The starting design is a 122-residue nanobody that sits against the β-strands and a short helix of the DOMON domain of Y73F4A.2, a Caenorhabditis elegans protein. Every structure and binding outcome here is computed rather than measured.

Target sequence: SDFEVYWRFANNSINMQFMNTDIKNNEWTGVGFGDDKNNFVGVFFMVSNNQVTVRTGSTTQHGPPTFTQSGTNTASVSTQALNYFPEDKTMSAVVQIPIQFNGRSLQSCQKWRFVKSG

Starting design: QWQLVESGGGLVQAGGSLRLSCTASGFTSSINSMGWYRQTAGNEREWVAFIVKNGRTNYADSVKGRFTISRDNAKNTVYLQMNSLKPEDTAVYYCAARAFSIRPFEGLRLYWGQGTPVTVSS

Numbering runs sequentially along each chain, without an antibody scheme. The binder's CDR3 lies on the strands, with Phe105 among target residues including Tyr6, Arg8, Gln17 and Val94, and Phe100 and Leu108 against target Met19. The binder's Ser33, Tyr37, Trp47, Phe50, Val52, Asn58 and Arg98 surround the target's acidic helix residues, Glu87 and Asp88. Each design is made from, and compared with, the best so far, called the incumbent.

## Design 1: CDR1 and CDR2

N32H replaces an asparagine resting on target Met19, and V52R a valine against target Asp88. Predicted affinity decreases. His32 hydrogen-bonds to target Thr90, and Arg52 to the backbone of target Thr21 and Asp88. However, binder Lys53 loses its salt bridge to target Glu4 and binder Arg56 its bond to Thr21, so the new contacts may come at the expense of existing ones.

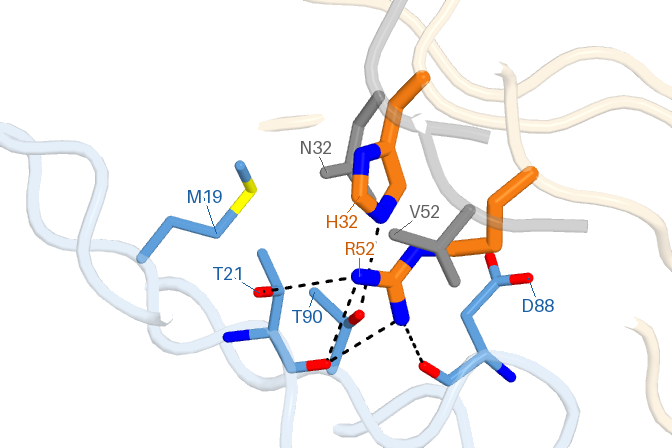
N32H and V52R beside target Met19, Thr21, Asp88 and Thr90, with old side chains gray, new ones orange and target residues blue. In every panel, a dashed line is a polar contact in that particular model; only those that persist from model to model count as bonds in the text.

## Design 2: Tyrosines and asparagines

V52Y and N58Y enlarge residues touching target Asp88 and Glu87. P104N changes a proline grazing target Tyr6 and Gln17, and F105N removes the ring lying across the strands. Predicted affinity decreases sharply. The binder cannot be placed reliably, so its new contacts are unknown. Losing the ring is a plausible cause, though not an isolated one.

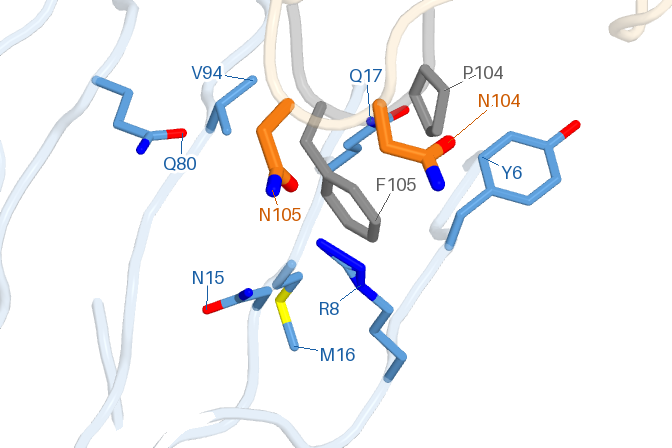
F105N and P104N with target residues including Tyr6, Arg8, Gln17 and Val94.

## Design 3: Peripheral positions

S30I alters a CDR1 serine with no lasting target contact, and E106D shortens a CDR3 glutamate that brushes target Gln17, Ala81 and Val94. The result is a decrease in predicted affinity. Asp106 remains marginal, and Ile30 gains a backbone hydrogen bond with target Tyr6. Binder Ser33 and Phe50 let go of the acidic helix, which may outweigh that gain.

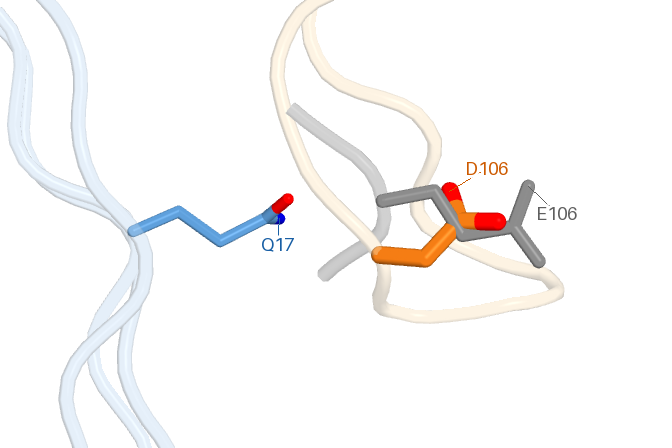
E106D beside target Gln17.

## Design 4: All three loops

N32H and V52T change the residues on target Met19 and Asp88. In CDR3, R103S replaces an arginine without a steady partner, and P104E the proline near target Tyr6 and Gln17. Predicted affinity decreases. His32 contacts target Met19, Thr21 and Thr90, but Thr52 hardly reaches Asp88, Ser103 only skims target Arg8 and Glu104 finds no partner. A looser hold on the helix may be responsible.

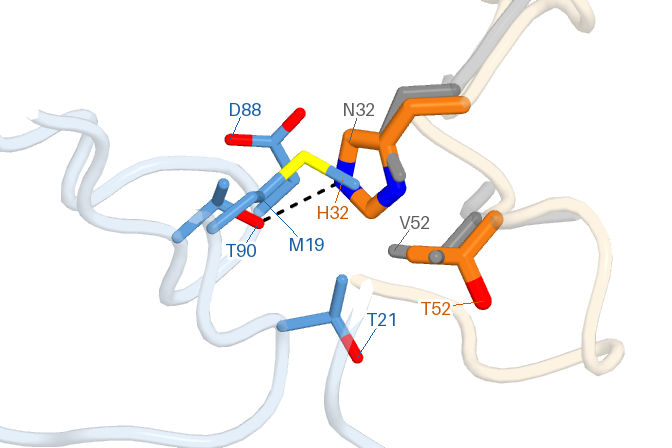
N32H and V52T with target Met19, Thr21, Asp88 and Thr90.

## Design 5: Rings at 32 and 52

N32H and V52F place rings where the binder meets target Met19 and Asp88. This pairing decreases predicted affinity. His32 again bonds to target Thr90, and Phe52 lies against Asp88, but binder Ser33 and Phe50 lose their packing on the helix. The larger residue at 52 may unsettle its neighbours.

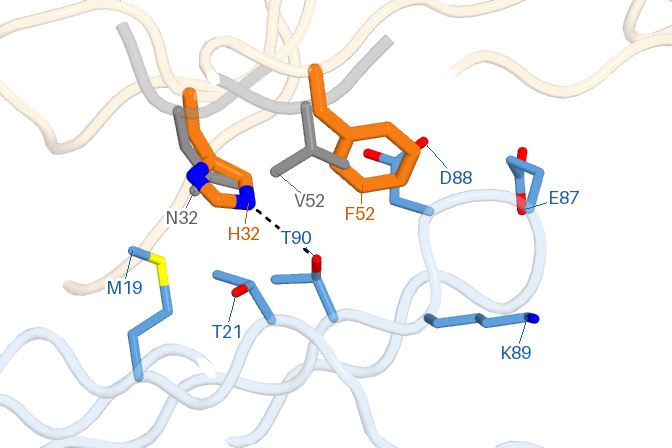
N32H and V52F with target residues including Met19, Glu87, Asp88 and Thr90.

## Design 6: Hydrophobic residues in CDR3

P104F and E106L replace the residues flanking binder Phe105, both in light contact with target Gln17. Predicted affinity is essentially unchanged, and the starting design stays. Phe104 finds no stable contact, while Leu106 bonds to Gln17 through its backbone. The added hydrophobic surface seems to go unused.

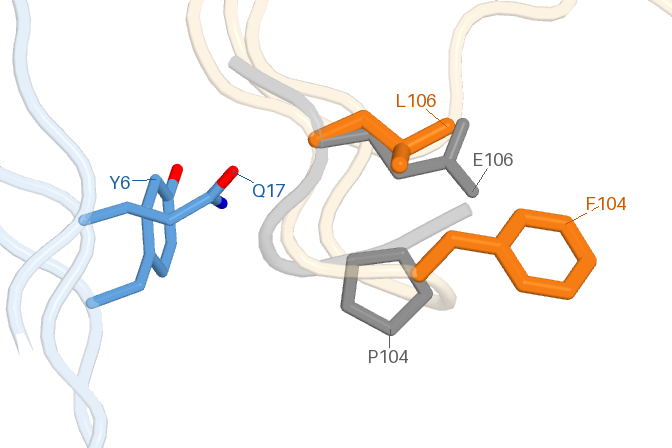
E106L and P104F near target Tyr6 and Gln17.

## Design 7: Along CDR3

I102L and R103S change residues without steady contacts, P104D replaces the lightly touching proline, and G107P replaces a glycine whose backbone bonds to target Gln17. Predicted affinity decreases. Leu102 meets target Tyr6 and Pro107 target Ala81, while Ser103 and Asp104 stay free. The Gln17 bond disappears, and binder Phe105 loses some packing. Proline restricts the backbone and has no amide hydrogen, so it may suit position 107 poorly.

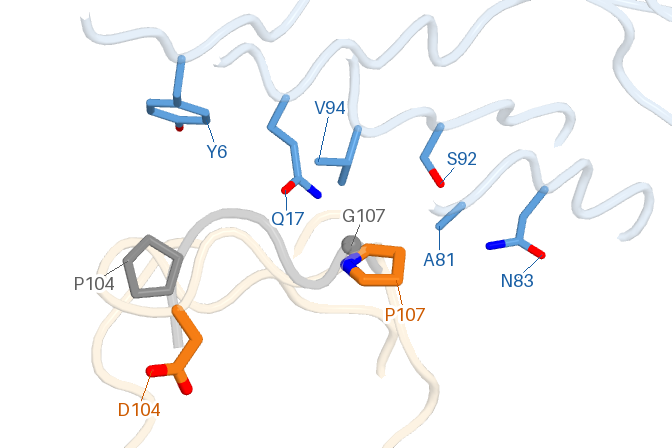
G107P and P104D with target residues including Tyr6, Gln17 and Ala81.

## Design 8: Histidine and serine

N32H changes the asparagine on target Met19, and R103S removes the unpartnered CDR3 arginine. Predicted affinity increases, making this the incumbent. His32 keeps Met19, extends over target Thr21 and Thr90, and hydrogen-bonds to Thr90. Ser103 has no steady contact, but neighbouring Pro104 settles onto target Tyr6 and Gln17. A polar ring plausibly suits the methionine and threonine patch, although neither mutation is tested alone. The earlier His32 designs all also changed Val52.

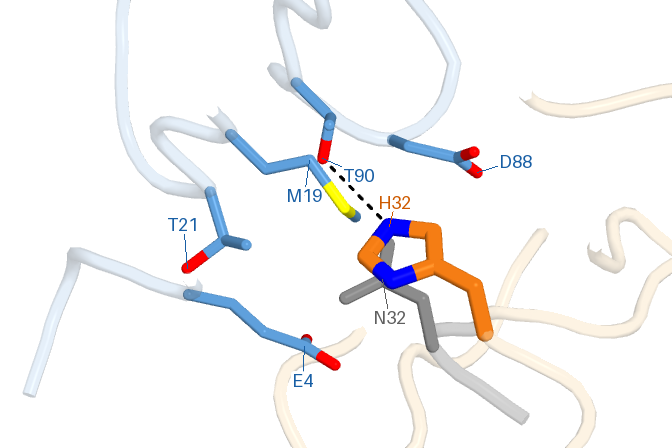
N32H among target Glu4, Met19, Thr21, Asp88 and Thr90.

## Design 9: Positions 32 and 104

H32N reverts the histidine spanning target Met19, Thr21 and Thr90, and P104R replaces the proline now against target Tyr6 and Gln17. Predicted affinity probably decreases, and the incumbent stays. Asn32 touches only Met19, and Arg104 has no lasting partner. Both positions give up contacts, so either could contribute.

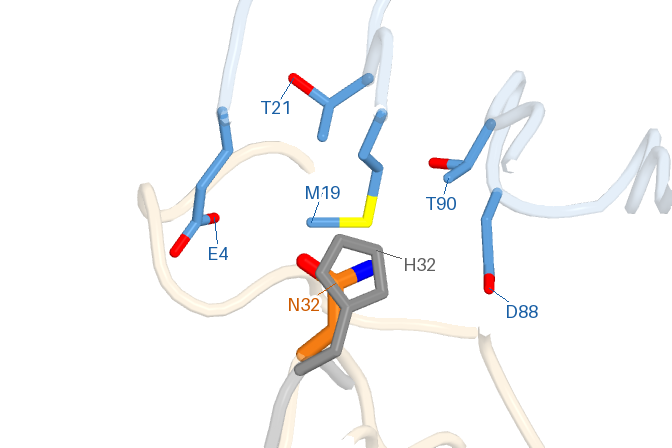
H32N among target Glu4, Met19, Thr21, Asp88 and Thr90.

## Design 10: Two arginines

R56H replaces a CDR2 arginine contacting target Asp2, Thr21 and Asp22. R98Y replaces the CDR3 arginine that lies on target Phe85 and forms salt bridges with Glu87 and Asp88. A large decrease in predicted affinity follows. His56 makes only faint contact, while Tyr98 keeps Phe85 and hydrogen-bonds to Glu87. The lost charge pairing is the likely cost on this acidic surface, though the two mutations cannot be separated.

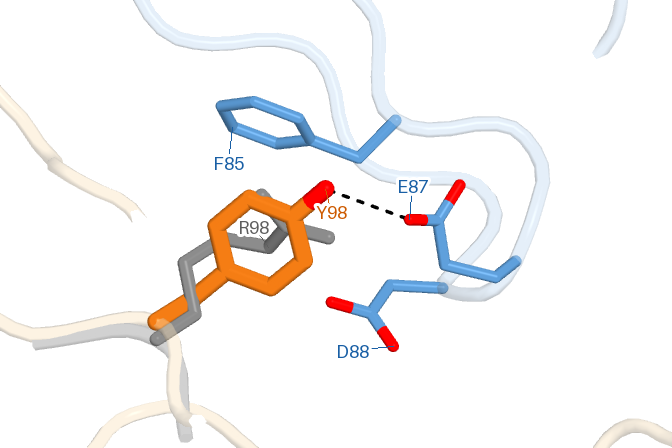
R98Y beside target Phe85, Glu87 and Asp88.

## Design 11: Helix and strand contacts

S33H, F50H and V52Y change residues on target Glu87 and Asp88, and F105Q replaces the ring on the strands. Predicted affinity decreases. His33, His50 and Tyr52 all hydrogen-bond to Asp88, but the binder shifts, His32 leaves target Thr90, and Gln105 merely brushes target Gln80 and Ala81. Extra bonds at the helix apparently do not make up for the vacated strand patch.

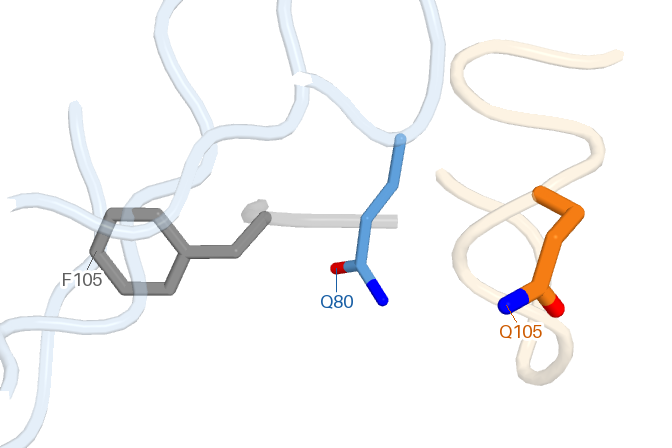
F105Q near target Gln80, with the old binder laid onto the new pose.

## Design 12: Branched side chains

N54V changes a CDR2 residue grazing target Thr21, and P104I the proline against target Tyr6 and Gln17. Predicted affinity increases slightly, and both mutations are carried forward. Their own contacts do not explain this, since Val54 has no steady partner and Ile104 scarcely reaches Gln17. The benefit may be indirect, as binder Ser101 gains a backbone bond to Gln17 and Arg56 bonds to the backbone of target Asp88.

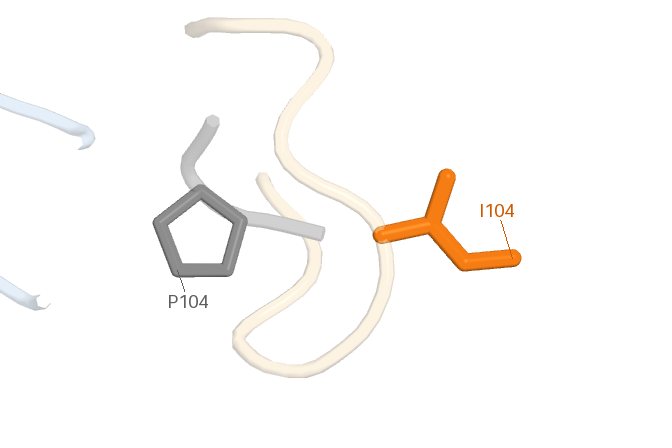
P104I with the old binder laid onto the new pose and no target residue close enough to draw.

## Design 13: Added charges

S29Y and K53R change residues without steady contacts in the incumbent, V52R replaces the valine on target Asp88, and I104E the isoleucine skimming target Gln17. Predicted affinity increases, and all four mutations enter the incumbent. Arg52 forms a salt bridge with Asp88 and bonds to the backbone of target Thr21 and Asp88, while Arg53 pairs with target Glu4. Tyr29 and Glu104 make little or no contact, so the arginines are the likelier contributors. V52R also appears in design 1, but there the Glu4 bridge is lost, which may explain the difference.

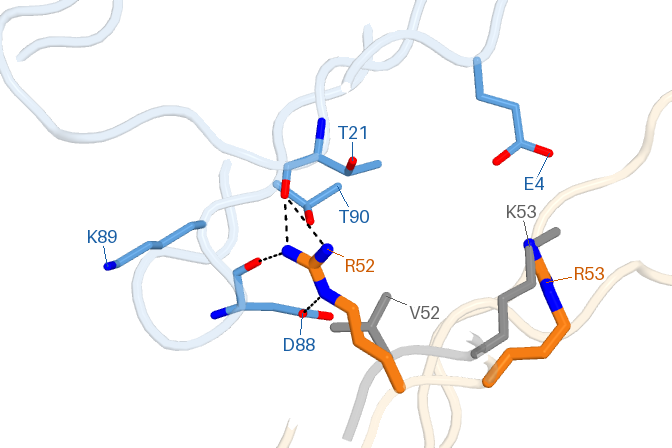
V52R and K53R with target Glu4, Thr21, Asp88, Lys89 and Thr90.

## Design 14: Within CDR2

R52F replaces the arginine linking target Thr21 and Asp88, and R56K one that now only brushes Thr21. Predicted affinity decreases. Phe52 covers both target residues without the hydrogen bonds or salt bridge, and Lys56 stays marginal. Binder His32 also loses its bonds to target Asp88 and Thr90. Packing alone seems a poor substitute for this polar network.

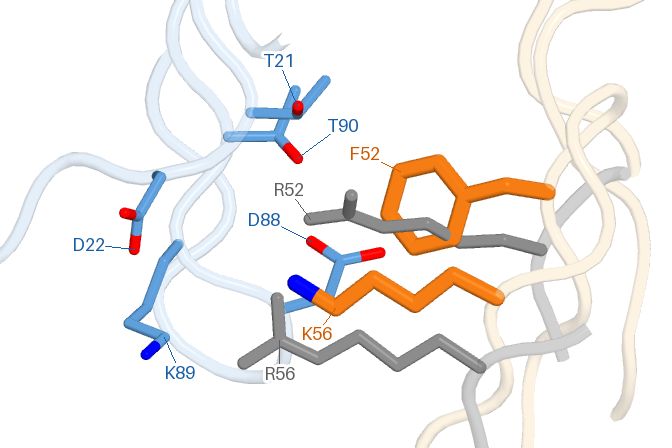
R52F and R56K with target residues including Thr21, Asp22 and Asp88.

## Design 15: Asparagines at 33 and 52

S33N changes a serine hydrogen-bonded to target Asp88, and R52N the arginine paired with the same aspartate. Predicted affinity decreases steeply. Asn33 preserves the bond, but Asn52 loses steady contact, and binder His32 and Tyr37 lose their bonds to the helix. A short neutral side chain at 52 probably leaves the acidic patch poorly matched.

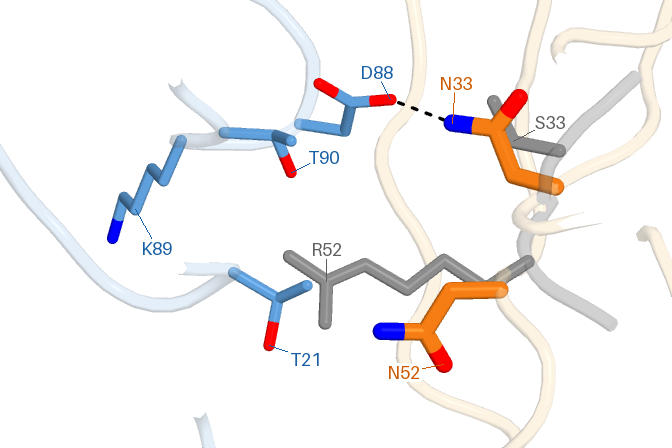
R52N and S33N with target Thr21, Asp88, Lys89 and Thr90.

## Design 16: Positions 104 and 105

E104L replaces a glutamate just touching target Gln17, and F105N the ring nestled among target Tyr6, Arg8, Gln17 and Val94. The decrease in predicted affinity is large. Leu104 rests on Tyr6 and Gln17, while Asn105 makes only a backbone hydrogen bond with target Gln80. A neighbouring leucine apparently cannot replace the ring's broad coverage.

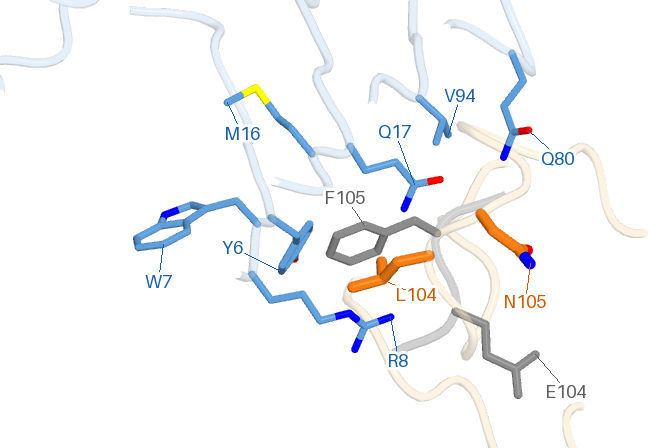
F105N and E104L with target residues including Tyr6, Arg8, Gln17 and Gln80.

## Design 17: Positions 105 and 108

F105T replaces the same ring, and L108Y a leucine lying on target Met19, Phe85 and Thr90. Predicted affinity decreases greatly. Tyr108 retains that packing, though it loses a backbone bond with target Ser92, whereas Thr105 only grazes target Gln80 and Ala81. The much greater loss of contact at 105 makes it the likelier cause.

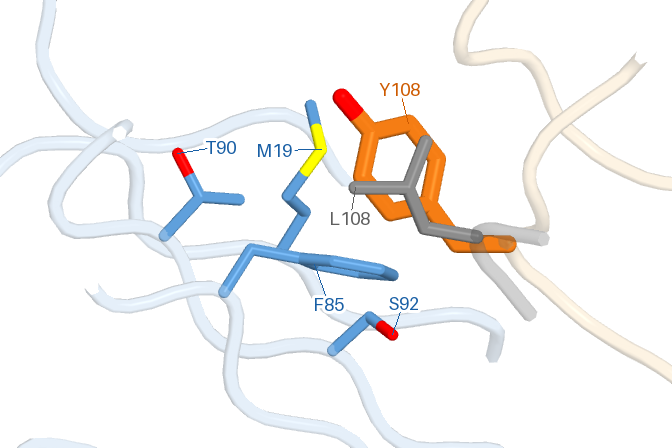
L108Y against target Met19, Phe85, Thr90 and Ser92.

## Design 18: Rearranged charges

H32D and R52E put acids in place of residues bonded to target Asp88. F50K replaces a ring on target Glu87, and E106T a residue whose backbone bonds to target Gln17. Predicted affinity stays about level, and the incumbent remains. Asp32 disengages, Glu52 sits near the like-charged Asp88, and Thr106 keeps the backbone bond. Lys50 takes over the salt bridge to Asp88, which may compensate, but with other bonds also lost, including binder Arg53's bridge to target Glu4, the contacts do not fully explain the tie.

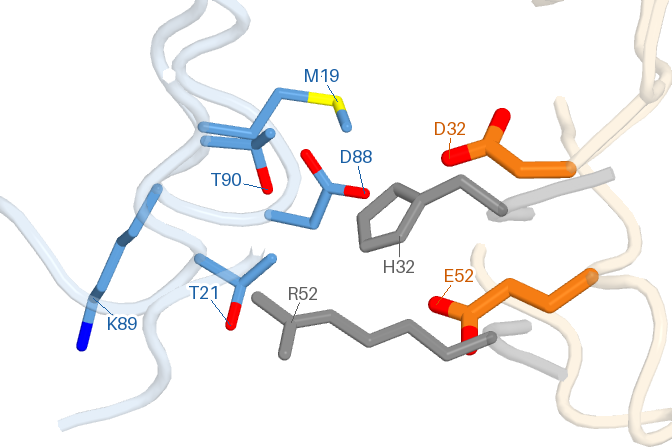
R52E and H32D with target residues including Met19, Thr21, Asp88 and Thr90.

## The final design and what the target favors

Design 13 is the best overall, with a confidently modelled interface and predicted affinity far above that of the start. It carries S29Y, N32H, V52R, K53R, N54V, R103S and P104E.

Final design: QWQLVESGGGLVQAGGSLRLSCTASGFTYSIHSMGWYRQTAGNEREWVAFIRRVGRTNYADSVKGRFTISRDNAKNTVYLQMNSLKPEDTAVYYCAARAFSISEFEGLRLYWGQGTPVTVSS

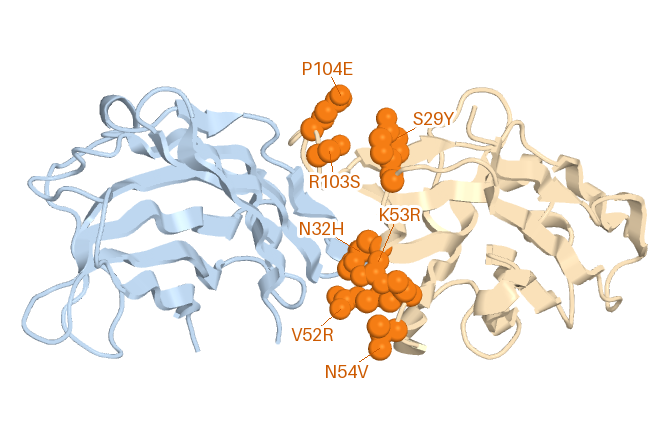
The whole final complex, with the target pale blue, the binder pale orange and side chains that differ from the start as orange spheres.

On the target's strands, the predictions favor a broad hydrophobic ring at binder position 105. Every design replacing Phe105 with a polar residue fares worse, although each has other mutations too. Binder Phe100 and Leu108 cover target Met19, and the CDR3 backbone bonds to target Arg8 and Gln17, which argues for keeping Gly107. Positions 104 and 106 show no clear side-chain preference.

At target Glu87 and Asp88, the predictions favor positive charge supported by hydrogen bonds. Binder Arg98 pairs with both acids and Arg52 with Asp88, a role that Lys50 may be able to fill instead. Binder Ser33 and Tyr37 add hydrogen bonds, His32 links Asp88 with target Thr90, and Arg53 reaches target Glu4. These preferences emerge from combinations and depend on their neighbours. The changes to avoid, on these predictions, are a polar residue at 105, proline at 107, and removing positive charge from beside the acidic helix without supplying it nearby.